# Reading an antibody interface with an SprT-like protein

A loop glutamate, directly after two helical aromatic residues, marks the binding site on this SprT-like family protein from Nitrososphaerota. The binder is an antibody Fv. All structures and effects on binding here are computed, not measured.

Target: MKRELNDIFKAYIVQLIIDKKTEKAIESLSQFYEIRPPDIVVGTIKGKRRTVYAVYVHRESRIYCINSEIFYNPFIIMHEFYHHLRTTAGVHKGSEKHANMYARDFIDAYKTIINVGQKHEDA

Starting antibody: VH: EVQLVQSGAEVKKPGASVKVSCKASGYLFFYYTYHWVRQAPGQGLEWIGGILPLTGKAIYRRKFQGRVTMTADTSTSTVYMELSSLRSEDTAVYYCARERMGALKYWGQGTLVTVSS VL: DVQVTQSPSSLSASVGDRVTITCRSSQSLVDRYDDNQLSWYLHKPGKAPQLLIYEASIRASGVPDRFSGSGSGTDFTLTISSLQPEDFATYYCMQSLEDPFTFGQGTKVEIK

The predicted pose of the binder on its target:
């Protein structure tokens, strides 16, 4: 599952979120895995403390984000998408450790691709 | 729906080359890894190599290194495998497949390549 | 290269029997996400191979419930709980943890 995901594709997904196209990012990634995309909404997270940035609710197949800043945060969105991926693939929802690792992989791929692009432009 | 449609059967002489095509349908063609697998008569499945169209990067099984070339054409959503210096033991059905979740989910119909003198 | 070895090479069974096929890897197939990169395929003459199980235990879409996969690390099992006439085929395991991907030698299942 995670092995097949290329760094350029990860960077593309991160770029979409940075460009305020989070729903397209989620749809594209879901299409890649051939799973139903989760819903993603901004608003008050019922029963959650203000310190909770986002949560994936399996029963609703939905990512709740506390505000628009979080809705466009690539790390947080990829973290919650990992829980969706693990749950929808018929396994456990995945650990917080693996969700953070998944999200870090996307951020690191993006930084690598941007650094290569800047290096070429400066040359 | 994902479909992989391969080119037709080929008959070749020893020492020749063959190029098999595999046209993919569906979205995100160049973000997926495509693989080639063959089965010789009376033998099991044998992985030959794989290619990522986005980068053009291919990885080959060592025994085929130097005889196989895999390429991709993003404008036609087609991957290719070319096998050179053909021998009779290269007679096999050649399959393309698209990777999904670390496995080969989608397969082409197969292309029979017969190498005979 | 990672080697995978299947057992048995062939077997004969009757409709309704429980069939087990094992796959043993020369090294652990657990990836950095603690997922086992091992898949199972069914192959009939004249047809393309069909994916049955991925990540050792997850049934592919459209595959009947009688097929199940288990195991972790180096030892894996495909189980057919009640063999049906259409299950006459050759079965392969494949590792995808590292390049090159490698198949087991196959297990031919024959109906008595």

Numbering is sequential along each chain, not by an antibody scheme. Each design is built on the parent sequence, the best so far.

## Heavy-chain F30E+L54I

Does heavy-chain F30E+L54I improve predicted binding over the start?

Result: Yes, it improves. Heavy-chain position 30 makes no steady contact either way, while I54 keeps leucine's packing against target I8 but leaves N6. Heavy-chain Y31 gains a backbone hydrogen bond to target N6, and heavy-chain Y32 loses its bond to target Q31. Neither mutation can be credited alone, and both carry forward.

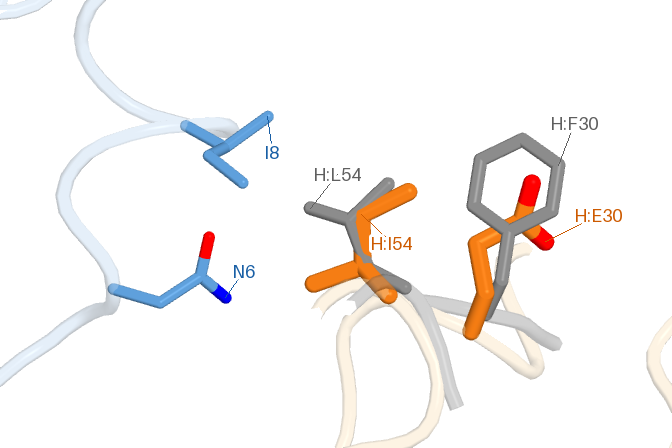
Heavy-chain F30E+L54I is shown with target N6 and I8, with old side chains gray, new ones orange and target residues blue. Throughout, dashed lines are the polar contacts of just the one model drawn; the description keeps to bonds found in a majority of the models.

## Light-chain Y33L+Y54F

Up, down or flat: where does light-chain Y33L+Y54F send predicted binding?

Result: Sharply down. In the parent, light-chain Y33 nestles among target Y82, H98, M101 and Y102 and hydrogen-bonds to D105, while light-chain Y54 bonds to the target A89 backbone. The variant cannot be placed reliably, so lost ring packing and hydrogen bonds are only a plausible cause.

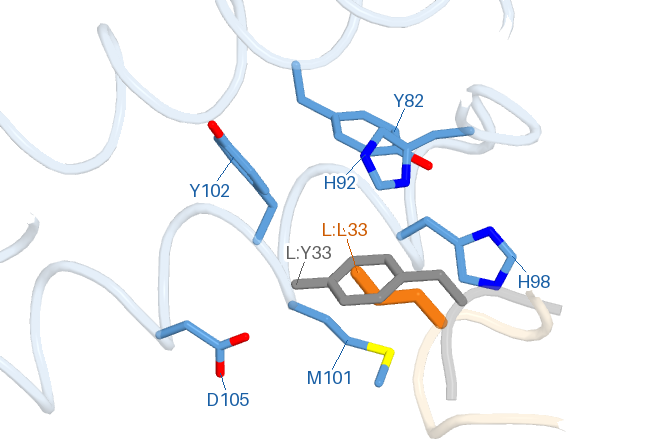
Light-chain Y33L is shown with target Y82, H98, M101, Y102 and D105.

## Heavy-chain I51V + light-chain L97F

Is modelled binding better or worse with heavy-chain I51V + light-chain L97F?

Result: Neither, so the parent stays. Heavy-chain V51 loses a faint contact with target M1, and light-chain F97 gains a hydrogen bond to target R3 through its backbone, not its new ring.

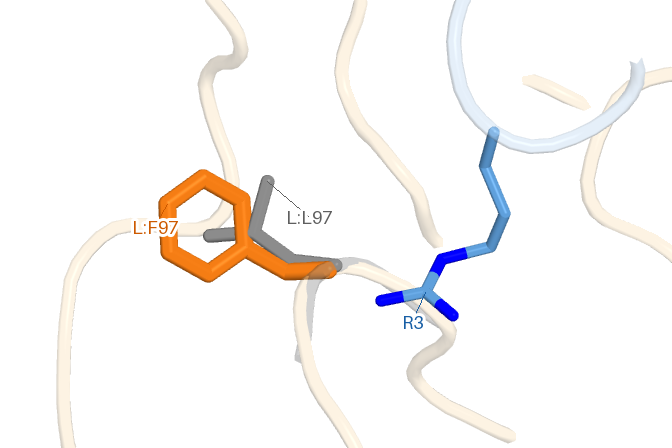
Light-chain L97F is shown with target R3.

## Heavy-chain Y32H+I59F + light-chain F101Y

Is heavy-chain Y32H+I59F + light-chain F101Y expected to improve binding?

Result: No, it is on a par. Heavy-chain H32 still rests against target F32 but loses the bond to its backbone. Heavy-chain F59 trades target M1 for R3, and light-chain Y101 trades packing on target R3 for a hydrogen bond to K2. These exchanges may cancel.

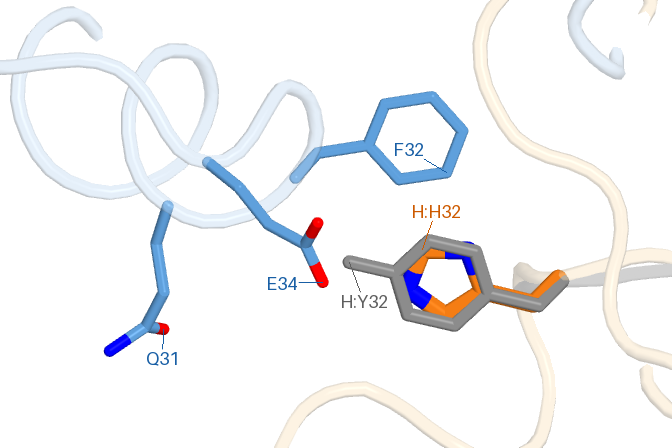
Heavy-chain Y32H is shown with target Q31, F32 and E34.

## Heavy-chain G102Y + light-chain I58Y

Does predicted binding go up, go down or stay flat with heavy-chain G102Y + light-chain I58Y?

Result: Far down. Heavy-chain Y102 adds bulk yet only grazes target R3, N6 and Y33, while light-chain Y58 loses isoleucine's packing against target V91. The antibody shifts and its heavy-chain CDR1 contacts rearrange, suggesting that at least one ring fits poorly.

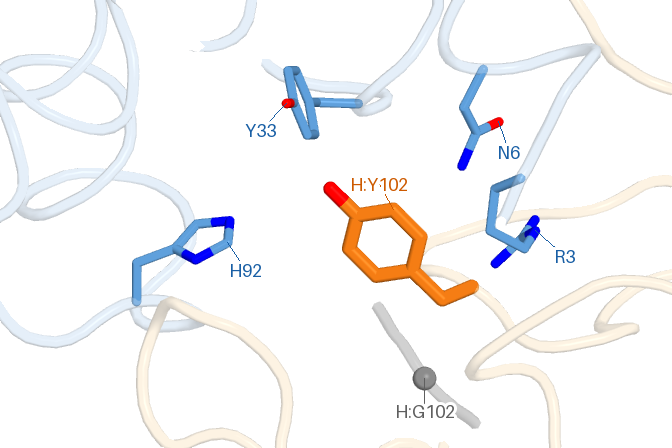
Heavy-chain G102Y is shown with target R3, N6, Y33 and H92.

## Light-chain Y54V

Is computed binding better or worse with light-chain Y54V?

Result: Neither. This framework position loses its hydrogen bond to the target A89 backbone, and heavy-chain M101 loses packing against target Y33. The bond appears dispensable, which points to light-chain Y33L as the likely problem in Y33L+Y54F.

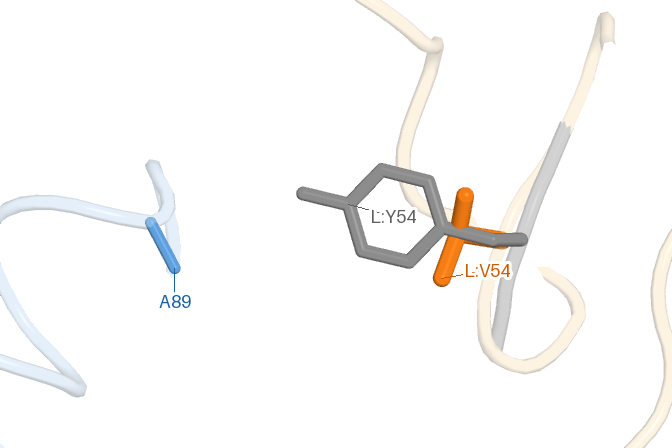
Light-chain Y54V is shown with target A89.

## Heavy-chain R100I + light-chain D99W+F101Q

Does heavy-chain R100I + light-chain D99W+F101Q improve predicted binding?

Result: Yes, and all three mutations carry forward. Heavy-chain R100 bonds to the target Y33 backbone and forms a salt bridge with E34, whereas isoleucine only brushes that patch. Light-chain position 99 stays marginal, and Q101 loses packing against target R3. These contacts do not explain the gain.

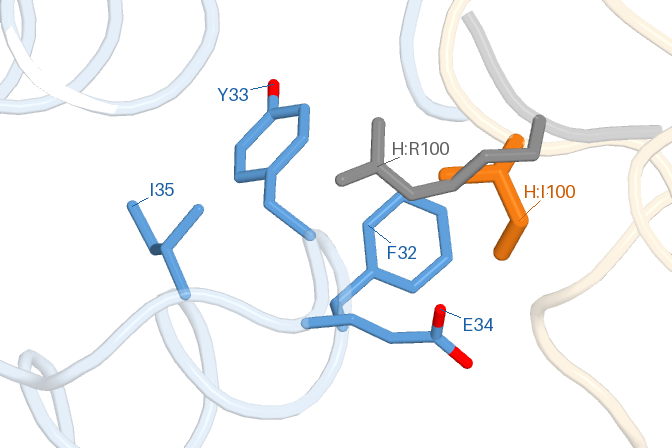
Heavy-chain R100I is shown with target F32, Y33, E34 and I35.

## Heavy-chain Y31L + light-chain Y54R

Up, down or flat: how does modelled binding respond to heavy-chain Y31L + light-chain Y54R?

Result: Flat. Heavy-chain L31 keeps the packing against target F9 and F32, and light-chain R54 still bonds to the target A89 backbone. That may suffice, although heavy-chain position 31 loses its bond to target N6 and light-chain E55 its salt bridge to target R86.

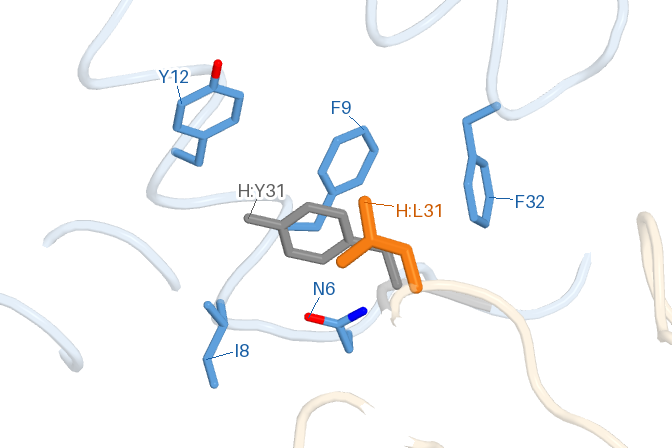
Heavy-chain Y31L is shown with target N6, I8, F9 and F32.

## Light-chain R32E+Y33W

Is predicted binding better or worse with light-chain R32E+Y33W?

Result: Worse. Reversing the charge removes salt bridges to target E4 and D105. Tryptophan retains tyrosine's packing partners but loses hydrogen bonds to target H98 and D105, and light-chain D34 also loses its H98 bond. Lost polar contacts may be responsible, though neither mutation is isolated.

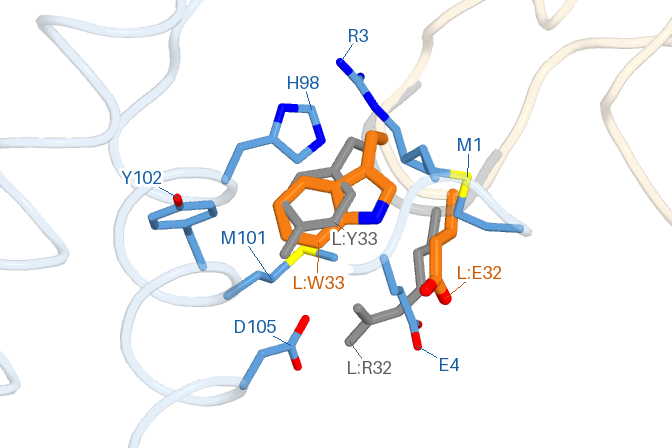
Light-chain R32E+Y33W is shown with target E4, H98, M101, Y102 and D105.

## Heavy-chain I100L

Is heavy-chain I100L expected to bind better than the parent sequence?

Result: Yes, and it carries forward. Where isoleucine only skims target F32, Y33 and E34, leucine packs against all three, although heavy-chain M101 loses packing with target A89. The two side chains are isomers, so shape is the likely reason: leucine branches farther from the backbone.

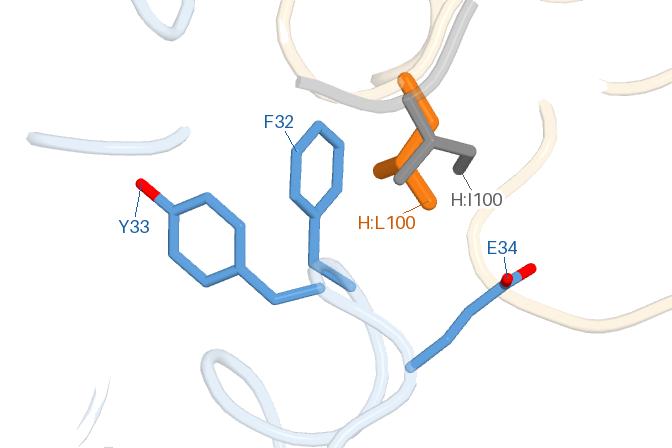
Heavy-chain I100L is shown with target F32, Y33 and E34.

## Heavy-chain Y27L + light-chain L97R

Is computed binding up, down or flat with heavy-chain Y27L + light-chain L97R?

Result: Flat. Heavy-chain L27 loosens contact with target Q31, perhaps offset by a restored bond from heavy-chain Y32 to that residue's backbone. Light-chain position 97 remains peripheral, near target R3.

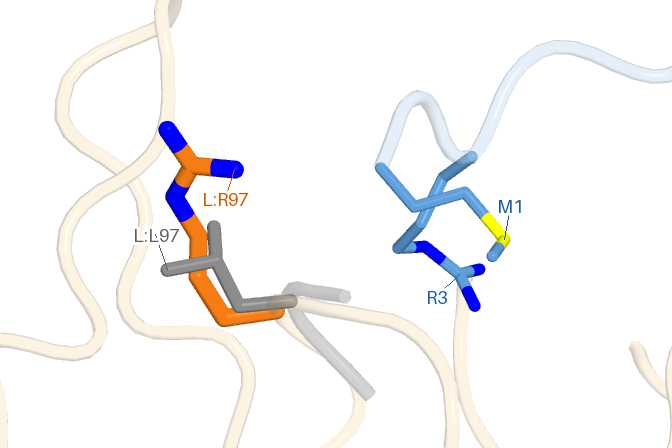
Light-chain L97R is shown with target M1 and R3.

## Heavy-chain Y31F+T55V

Is modelled binding better or worse with heavy-chain Y31F+T55V?

Result: Worse. Both mutations remove a hydroxyl. Heavy-chain F31 keeps target N6 and F9 but trades I8 for F32, while heavy-chain L100 loses its packing against that same F32. Heavy-chain position 55 still only grazes target I8. The redistributed packing could explain the decline.

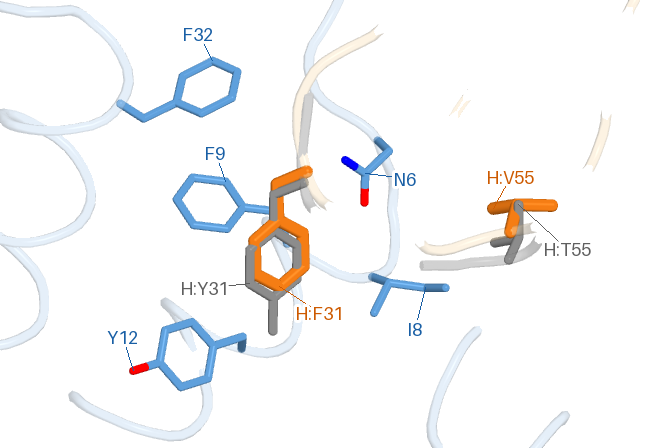
Heavy-chain Y31F+T55V is shown with target N6, I8, F9 and F32.

## Heavy-chain Y31F+I54V + light-chain R32D

Does heavy-chain Y31F+I54V + light-chain R32D improve predicted binding?

Result: No, it is about level. Heavy-chain F31 loses target I8, which heavy-chain V54 still covers. Light-chain D32 gives up the salt bridges to target E4 and D105. Unless effects cancel, neither heavy-chain Y31F nor this charge reversal is costly, so light-chain Y33W looks the likelier liability in R32E+Y33W.

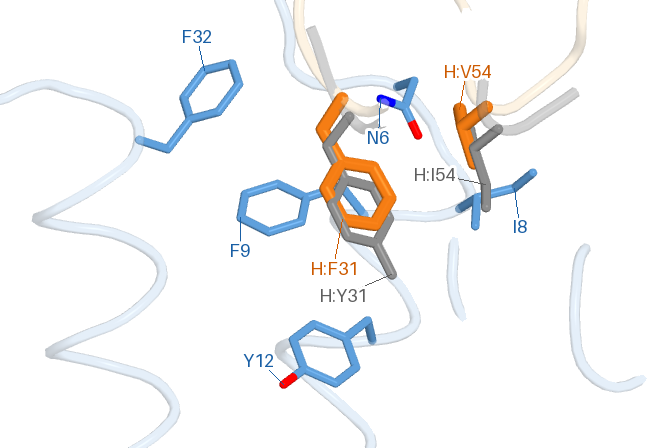
Heavy-chain Y31F+I54V is shown with target N6, I8, F9 and F32.

## Light-chain R32Y+Y33V+L97H

Up, down or flat: what does light-chain R32Y+Y33V+L97H do to predicted binding?

Result: Steeply down. Light-chain V33 keeps only target M101 from tyrosine's broad network. Light-chain Y32 replaces the salt bridges with packing and a hydrogen bond at target D105, and light-chain H97 makes no steady contact. Removing the light-chain Y33 ring is probably the main cost.

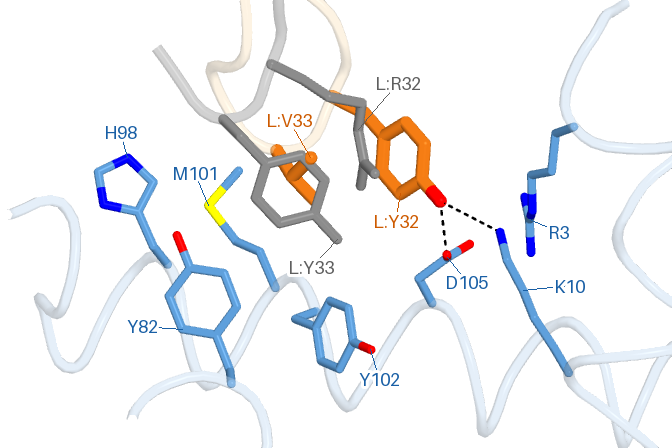
Light-chain R32Y+Y33V is shown with target Y82, H98, M101, Y102 and D105.

## Light-chain Q101F

Is computed binding better or worse with light-chain Q101F?

Result: Neither, so the parent stays. Phenylalanine restores packing against target R3, but light-chain Q37 loses its own, and light-chain R32 loses its salt bridge to target E4. One contact may simply replace another.

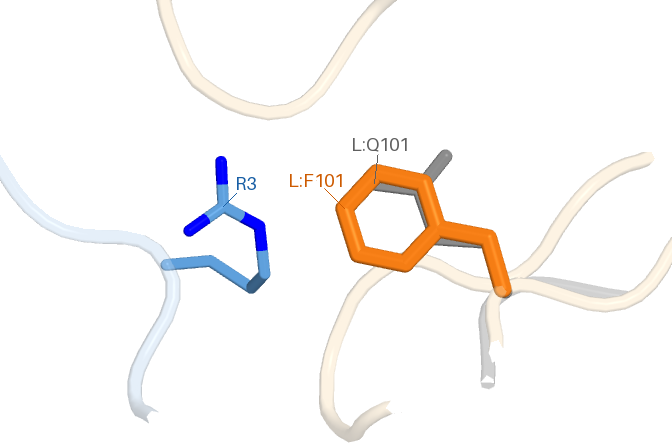
Light-chain Q101F is shown with target R3.

## What does this target want from a binder?

The best design carries heavy-chain F30E+L54I+R100L and light-chain D99W+F101Q, and is predicted to bind far better than the start.

Final antibody: VH: EVQLVQSGAEVKKPGASVKVSCKASGYLFEYYTYHWVRQAPGQGLEWIGGILPITGKAIYRRKFQGRVTMTADTSTSTVYMELSSLRSEDTAVYYCARELMGALKYWGQGTLVTVSS VL: DVQVTQSPSSLSASVGDRVTITCRSSQSLVDRYDDNQLSWYLHKPGKAPQLLIYEASIRASGVPDRFSGSGSGTDFTLTISSLQPEDFATYYCMQSLEWPQTFGQGTKVEIK

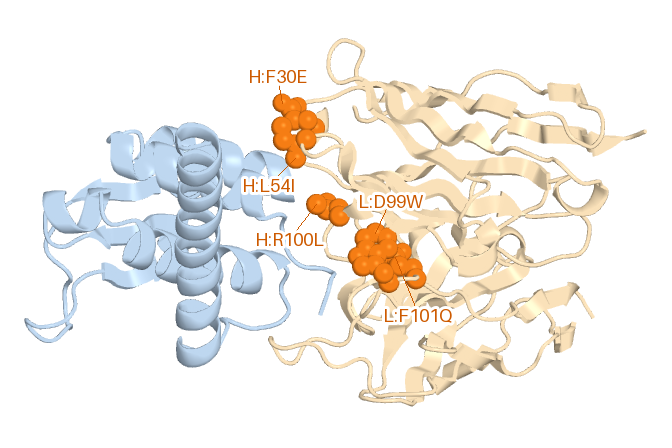
The final complex shows the target in pale blue, the antibody in pale orange and side chains that differ from the start as orange spheres.

The predictions favor tyrosine at light-chain position 33, its ring among target Y82, H98, M101 and Y102 and its hydroxyl available to D105. Every design replacing it fares worse, though always alongside other mutations. At heavy-chain position 100 they favor leucine over isoleucine against target F32, Y33 and E34, the only gain isolated to one mutation.

Around these positions, heavy-chain L28, Y31, Y32 and I54 supply nonpolar surface to target I8, F9 and F32, while heavy-chain R98, K105 and Y106 offer positive charge and hydrogen bonding to target E34. Light-chain positions 54, 97 and 101 appear tolerant, and the salt bridges of light-chain R32 seem optional. The predictions argue against pairing heavy-chain Y31F with T55V, and against placing bulky rings at heavy-chain 102 and light-chain 58 together.